Design review: a minibinder against Bacillaceae shikimate kinase

Target, shikimate kinase: MKSIYLIGFMGSGKTTVASILAKRLGLSVQDTDQMVEDYYHLPIGKIFADHGEEVFRNYEHQMLSITNQQNTVIATGGGIIESKANLSWLSDKEVVYLKTSWHEIVRRLKFDNNRPIWNDHSRDKKALLARRESKYEQASKYIIHTDNKHADEIAEEMIRLIRIDD

Starting binder: SAEIARTVRALIDGYASGTLTKREIIHALLDLLEMGGFREVRRIVREMPGVREADRQAVLAILEESDRIFDRAEGYRS

This is the structural model for those sequences.
């Protein structure tokens, strides 16, 4: 089957949902952020520090371009839609937008001990989501609203949508 | 935590002695931000005993820069 690409803002559950969906469908999982870090041997923060954001966008596009186009669920970085090259590459793919409201993102990230700096910069992130929302919607074939849903429910809803569109 | 405190002391000492470059300090601070977050790391730098105030203030400035980089990188990650 064609690979499925998950897009969405931080806190939308892309990585967790990708794992559950892939397990239910018997598919592999790829994560574009992890692919960048593995291939270039640097965490993304250090790539930004050493080379800047534009170089990171180029690395991200290179990794996106070598994702498996069959039998794989791909979790993407929250900024994947910021590159015109990435948008063009995704235009003929099975793209699912995991749409999460700002309030739900705040709730999820406030209680995430792996994101302790979230509260220091949350206002800037609200504006960032607002600027990205139309890009996520335009890039996607399907939109899944994630508020008040567990990752298992989200994965089940995606399976139903994909099977109906067969 | 004790691991963060040990690393912060090494960074301030390395800055003071000139044995660490700014790049090396930024990379280490990015690792610490991942572990404990900005408020915890900043508190530990501010409270570190036995360091020159000029060196403390210099490392605090680099920490603020590192936090801006970390936050930008988080905005583009999943």
């Amino acid at each position: 089957m064609k690979s499925i690409y998950l897009i969405g803002f931080m806190g939308s559950g892309k990585t967790t949902v990708a794992s559950i969906l892939a397990k239910r469908l018997g598919l592999s999982v790829q994560d574009t952020d992890q692919m960048v870090e593995d291939y270039y041997h640097l965490p993304i923060g250090k790539i930004f520090a050493d080379h800047g954001e534009e170089v990171f966008r180029n690395y991200e596009h290179q990794m996106l371009s070598i994702t498996n186009q069959q039998n794989t669920v791909i979790a993407t970085g929250g900024g994947i839609i910021e590159s015109k090259a990435n948008l063009s590459w995704l235009s003929d793919k099975e793209v699912v937008y995991l749409k999460t409201s700002w309030h739900e993102i705040v709730r999820r990230l406030k209680f995430d001990n792996n994101r302790p700096i979230w509260n220091d910069h949350s206002r800037d992130k609200k504006a960032l989501l607002a600027r990205r929302e139309s890009k996520y919607e335009q890039a996607s074939k399907y939109i899944i609203h994630t508020d008040n849903k567990h990752a298992d429910e989200i994965a089940e809803e995606m399976i139903r949508l994909i099977r109906i569109d067969d | 935590s004790a691991e963060i405190a040990r690393t912060v002391r090494a960074l301030i000492d390395g800055y003071a002695s000139g044995t660490l470059t700014k790049r090396e300090i930024i990379h280490a601070l990015l690792d610490l931000l991942e572990m404990g977050g900005f408020r915890e790391v900043r508190r530990i730098v501010r409270e570190m005993p036995g360091v020159r105030e000029a060196d403390r203030q210099a490392v605090l400035a680099i920490l603020e820069e590192s936090d801006r980089i970390f936050d930008r990188a988080e905005g583009y990650r999943s």

The binder's second helix lies against target Lys46 and Asp50. Its fourth helix runs past target Phe48, Ile117 and Lys125, and its tail meets a glycine-rich target loop. All structures and outcomes here are computed, not measured. Each mutant is built on and compared with the reference, the best design so far.

1. Arg23 to Leu, Leu33 to Ala and Ile69 to Thr alter a salt bridge to target Asp50, a faint contact with Pro116 and Ile117, and packing on Phe48 and Ala49. With these replacements, affinity will probably fall sharply. No reliable pose emerges; lost charge pairing and reduced hydrophobic surface could both contribute.

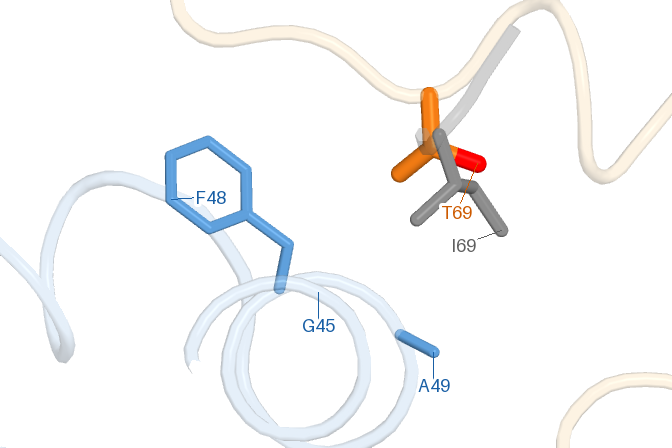
Ile69 to Thr, overlaid on the earlier pose near target Phe48 and Ala49, with the old side chain gray, the new orange and target residues blue. Throughout, dashed lines are the polar contacts of just the one model drawn; the text goes by what most predictions agree on, which may be fewer bonds.

2. Phe70 to Tyr changes a ring resting on target Ile117, and Arg77 to Met a residue whose backbone hydrogen-bonds to target Gly78. Swapping these in is predicted to strengthen binding, and this mutant becomes the reference. Tyr70 makes no steady contact, but Met77 keeps the backbone bond and adds packing on target Ile44, plausibly a better partner for a nonpolar chain. Binder Glu74 gains contacts with target Met10 and Lys125.

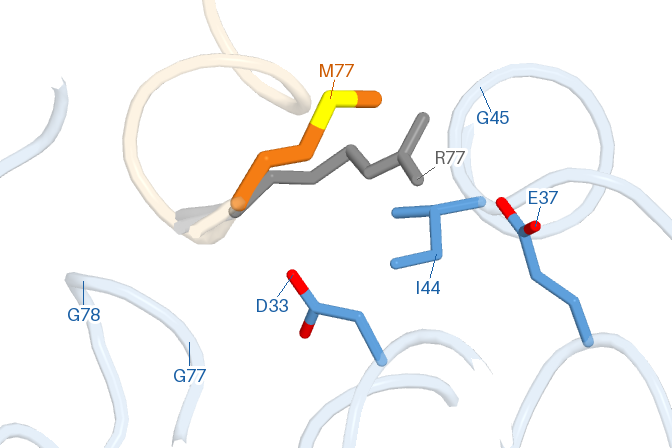
Arg77 to Met, with target Ile44 and Gly78.

3. Glu74 to Phe, Met77 to Arg and Ser78 to Arg change those newly engaged positions and a residue whose backbone bonds to target Asp33 and Arg115. Predicted affinity drops steeply. Phe74 packs on target Met10 and Ile117, and Arg77 pairs with Glu37. However, the Lys125 salt bridge and the backbone bonds from binder positions 76 to 78 disappear, suggesting a displaced tail.

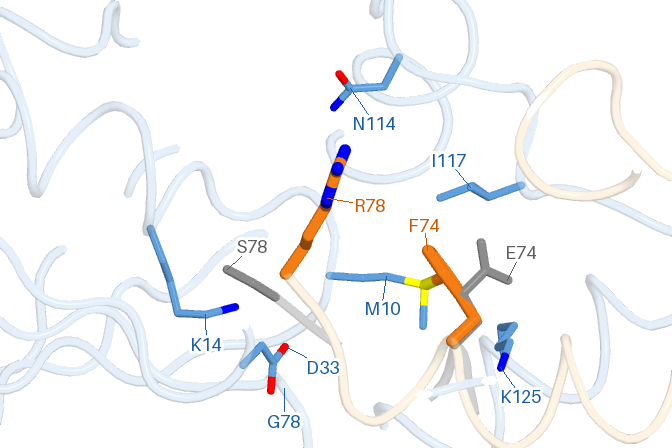
Ser78 to Arg and Glu74 to Phe, with target Met10, Asp33 and Ile117.

4. Leu30 to Tyr and Asp31 to Tyr replace residues that respectively pack and pair with target Lys46; Arg39 to Lys changes one now lacking steady contact. The modelled mutant appears a far weaker binder. Its placement is uncertain, but two bulky rings may crowd the lysine while depriving it of an acid.

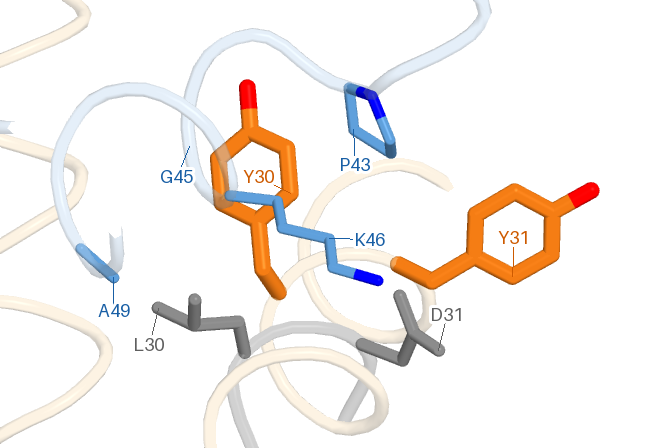
Leu30 to Tyr and Asp31 to Tyr, around target Lys46.

5. His27 to Phe changes a residue touching target Lys46 and hydrogen-bonding to Asp50, alongside Asp31 to Glu at Lys46 and Met77 to Lys at Ile44. Affinity will probably decrease greatly. Glu31 keeps the salt bridge, but Phe27 cannot make the hydrogen bond, and Lys77 loses both the packing and the backbone bond. Binder Glu74 also loses its Lys125 pairing. Any of these losses could matter.

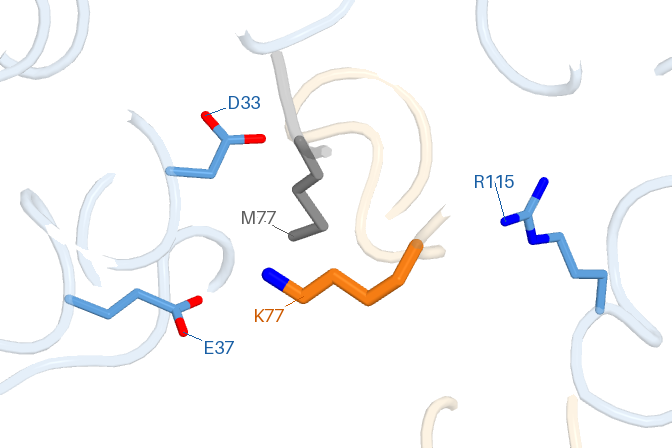
Met77 to Lys near target Asp33 and Arg115, with the old binder overlaid on the new pose.

6. His27 to Phe, at target Lys46 and Asp50, comes with Ile69 to Leu, at Phe48 and Ala49. This pair is expected to leave a much weaker binder. Leu69 keeps both partners, and Phe27 adds target Leu42. The likelier cost is a nonpolar ring against Asp50 where a hydrogen bond had been.

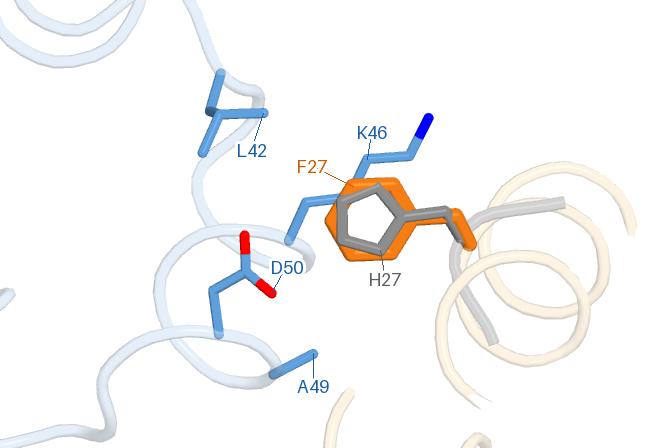
His27 to Phe, with target Leu42, Lys46 and Asp50.

7. Met35 to Gln and Arg39 to Lys affect residues without steady contacts, while Glu74 to Met changes one touching target Met10 and pairing with Lys125. Computed affinity goes up, and this mutant is the new reference. Gln35 and Lys39 only graze the target, whereas Met74 packs among its Met10, Trp118, His121 and Lys125. A flexible nonpolar chain may suit this recess, though its contribution is not isolated.

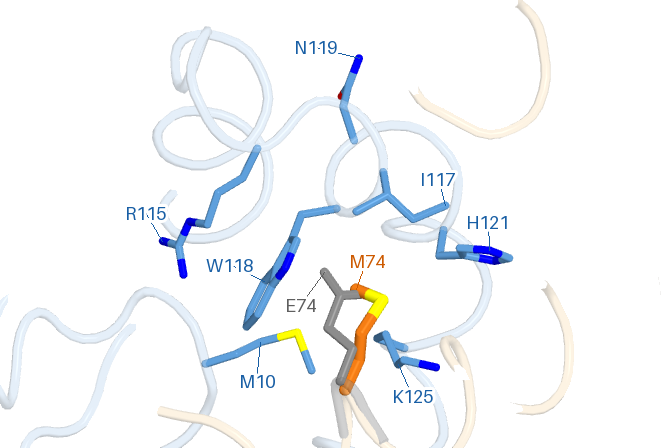
Glu74 to Met, with target Met10, Trp118, His121 and Lys125.

8. Glu34 to Leu and Gly37 to Met change residues skimming target Pro116 and Ile117. Asp71 to Tyr changes one that touches His121 and pairs with Lys125, close to the like-charged Asp124. In the model, this mutant looks far weaker and has no dependable pose. Added bulk and the missing salt bridge are possible causes.

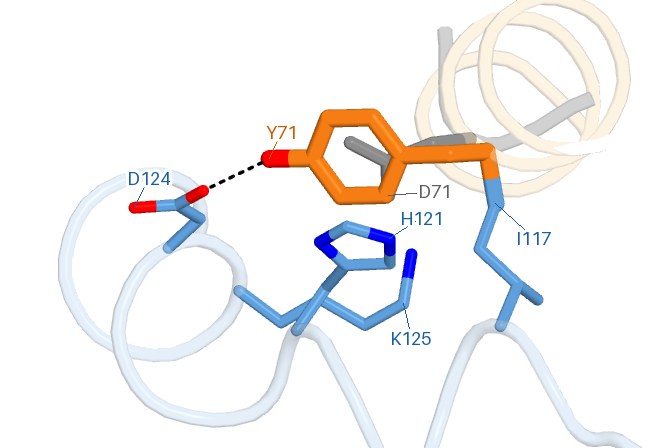
Asp71 to Tyr, with target His121, Asp124 and Lys125.

9. Arg72 to His and Ala73 to Lys replace two residues lying against target Phe48. Affinity is likely to fall a long way. The mutant cannot be placed with confidence; perhaps lysine is too long for the space alanine occupies.

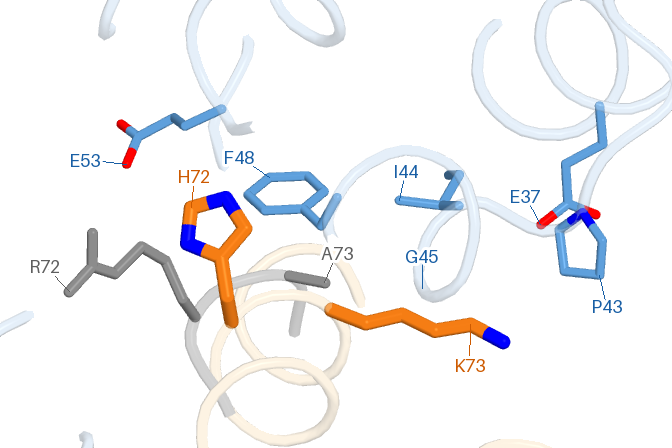
Arg72 to His and Ala73 to Lys, overlaid on the earlier pose near target Ile44 and Phe48.

10. Ile69 to Leu, at target Phe48 and Ala49, and Asp71 to Asn, at His121 and Lys125, accompany Tyr76 to His. The tyrosine sits among target Phe48, Phe56, Arg57, Gly79 and Glu82 and hydrogen-bonds to Glu53. These swaps are predicted to weaken binding. His76 bonds to Glu53 and Arg57 but loses Phe56, Gly79 and Glu82, so it may underfill the pocket. Leu69 also leaves Phe48, and Asn71 trades the salt bridge for a hydrogen bond.

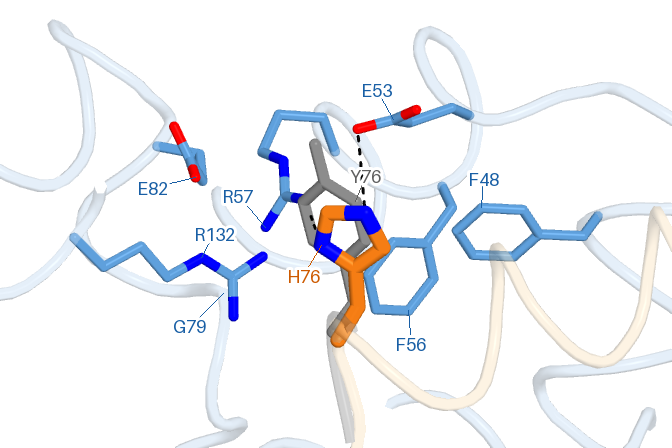
Tyr76 to His, with target Glu53, Phe56 and Arg57.

11. Tyr76 to Phe removes that pocket residue's hydroxyl, and Met77 to Ile changes a chain now touching target Ile44 and Trp118. Modelled affinity goes down sharply. The Glu53 hydrogen bond, both backbone bonds to target Gly78, and packing on Phe56 and Trp118 are among the losses. The hydroxyl may position the ring, while branched isoleucine may distort the tail.

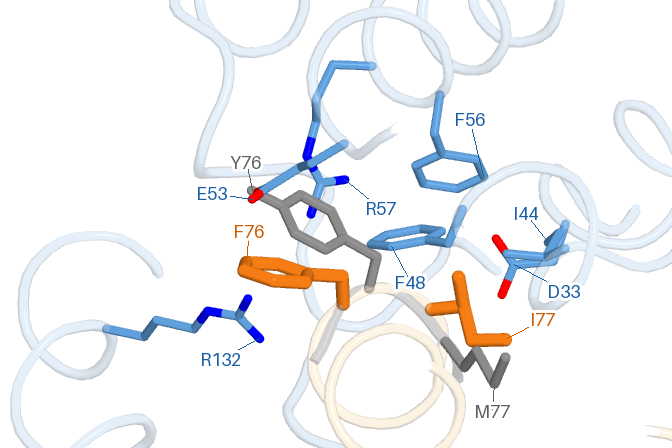
Tyr76 to Phe and Met77 to Ile, with target Ile44, Glu53 and Phe56.

12. Leu30 to Glu, Phe38 to Arg and Asp67 to Pro alter packing on target Lys46, a backbone bond to Asp120 and a hydrogen bond to His121. The mutant is seemingly a much weaker binder in the model. No credible pose results, possibly because proline disrupts the fourth helix.

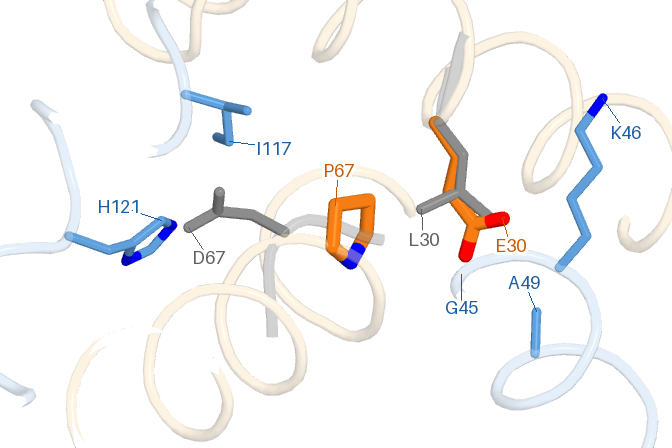
Leu30 to Glu and Asp67 to Pro, overlaid on the earlier pose near target Lys46 and His121.

13. Leu33 to Val and Ala73 to Thr change residues packed on target Ile117 and Phe48, respectively. Affinity will probably decline steeply. Val33 loses its contact. Thr73 adds target Ile44 and Gly45, yet binder Tyr76 loses Phe56 and Glu82, and Met77 its backbone bond. Extra bulk at position 73 may lever the tail away.

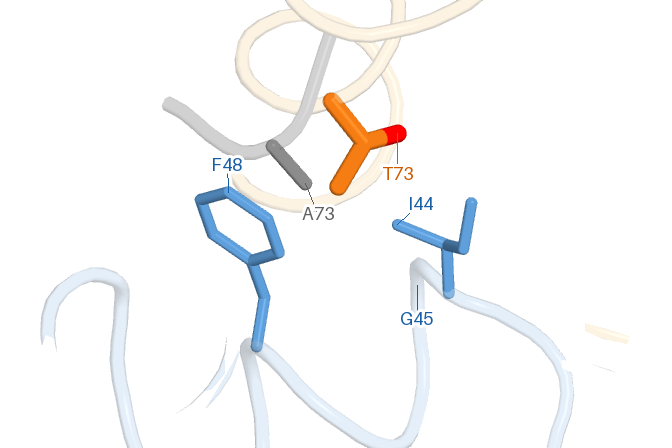
Ala73 to Thr, with target Ile44, Gly45 and Phe48.

14. Gln35 to Arg changes a residue brushing target Pro116, and Arg72 to Asn one against Phe48. The predicted result is a roughly equal binder, so the reference stands. Both contacts persist, and binder Met74 adds target Ile117. Position 72 apparently needs neither arginine's length nor its charge.

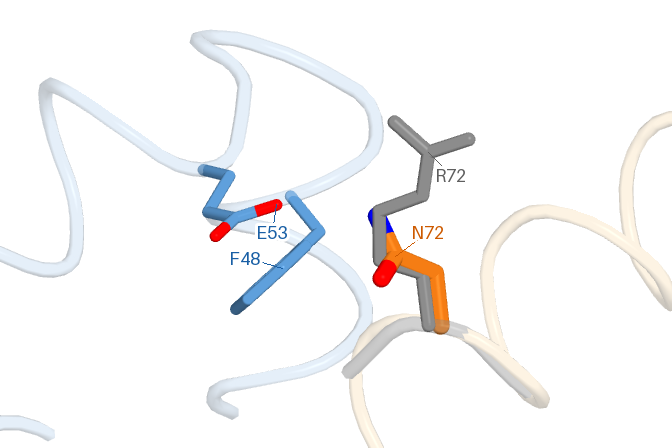
Arg72 to Asn, with target Phe48 and Glu53.

15. Ile26 to Arg, Asp31 to Glu and Tyr70 to Phe change residues that graze target Ala49, pair with Lys46 and now pack on Ile117, respectively. Expected affinity falls heavily. Arg26 packs on Ala49 and gains a salt bridge to target Asp50, and the others keep their partners, so the contacts do not explain the loss.

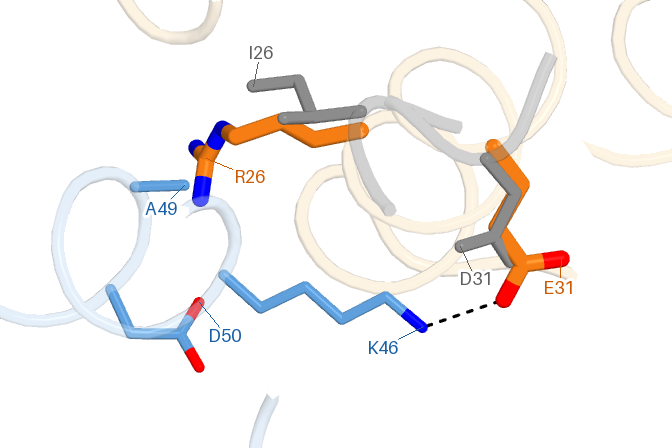
Asp31 to Glu and Ile26 to Arg, with target Lys46, Ala49 and Asp50.

The best design is mutant 7, predicted to bind far better than the start. It carries Met35 to Gln, Arg39 to Lys, Phe70 to Tyr, Glu74 to Met and Arg77 to Met.

Final binder: SAEIARTVRALIDGYASGTLTKREIIHALLDLLEQGGFKEVRRIVREMPGVREADRQAVLAILEESDRIYDRAMGYMS

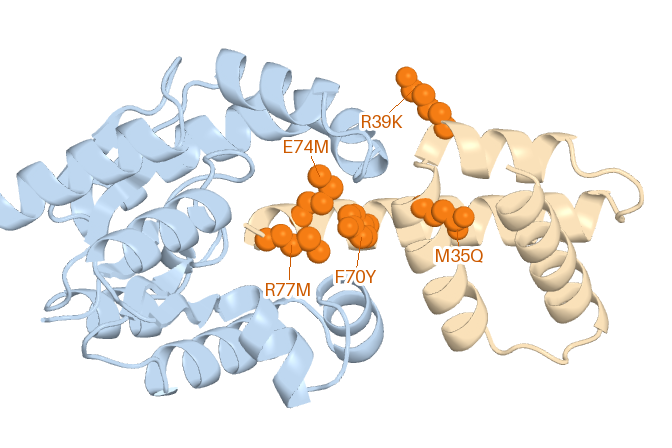
The final complex, target pale blue and binder pale orange, with side chains that differ from the start as orange spheres.

Since replacements always came in groups, preferences at single positions remain inferences. The predictions favor a binder with Tyr76 filling the pocket at target Glu53 and Phe56, a tail backbone bonded to target Gly78, and flexible, nonpolar methionines at 74 and 77. They favor small Ala73 and hydrophobic Ile69 against target Phe48, and Leu33 against Ile117. On the polar side, they favor Arg23 and His27 facing target Asp50, Asp31 with Leu30 at Lys46, and Asp71 at Lys125. Binder positions 35 and 72 appear more tolerant. The models argue against added bulk at 73, phenylalanine at 27, proline within the fourth helix, and gaining side-chain contacts at the expense of the tail's backbone bonds.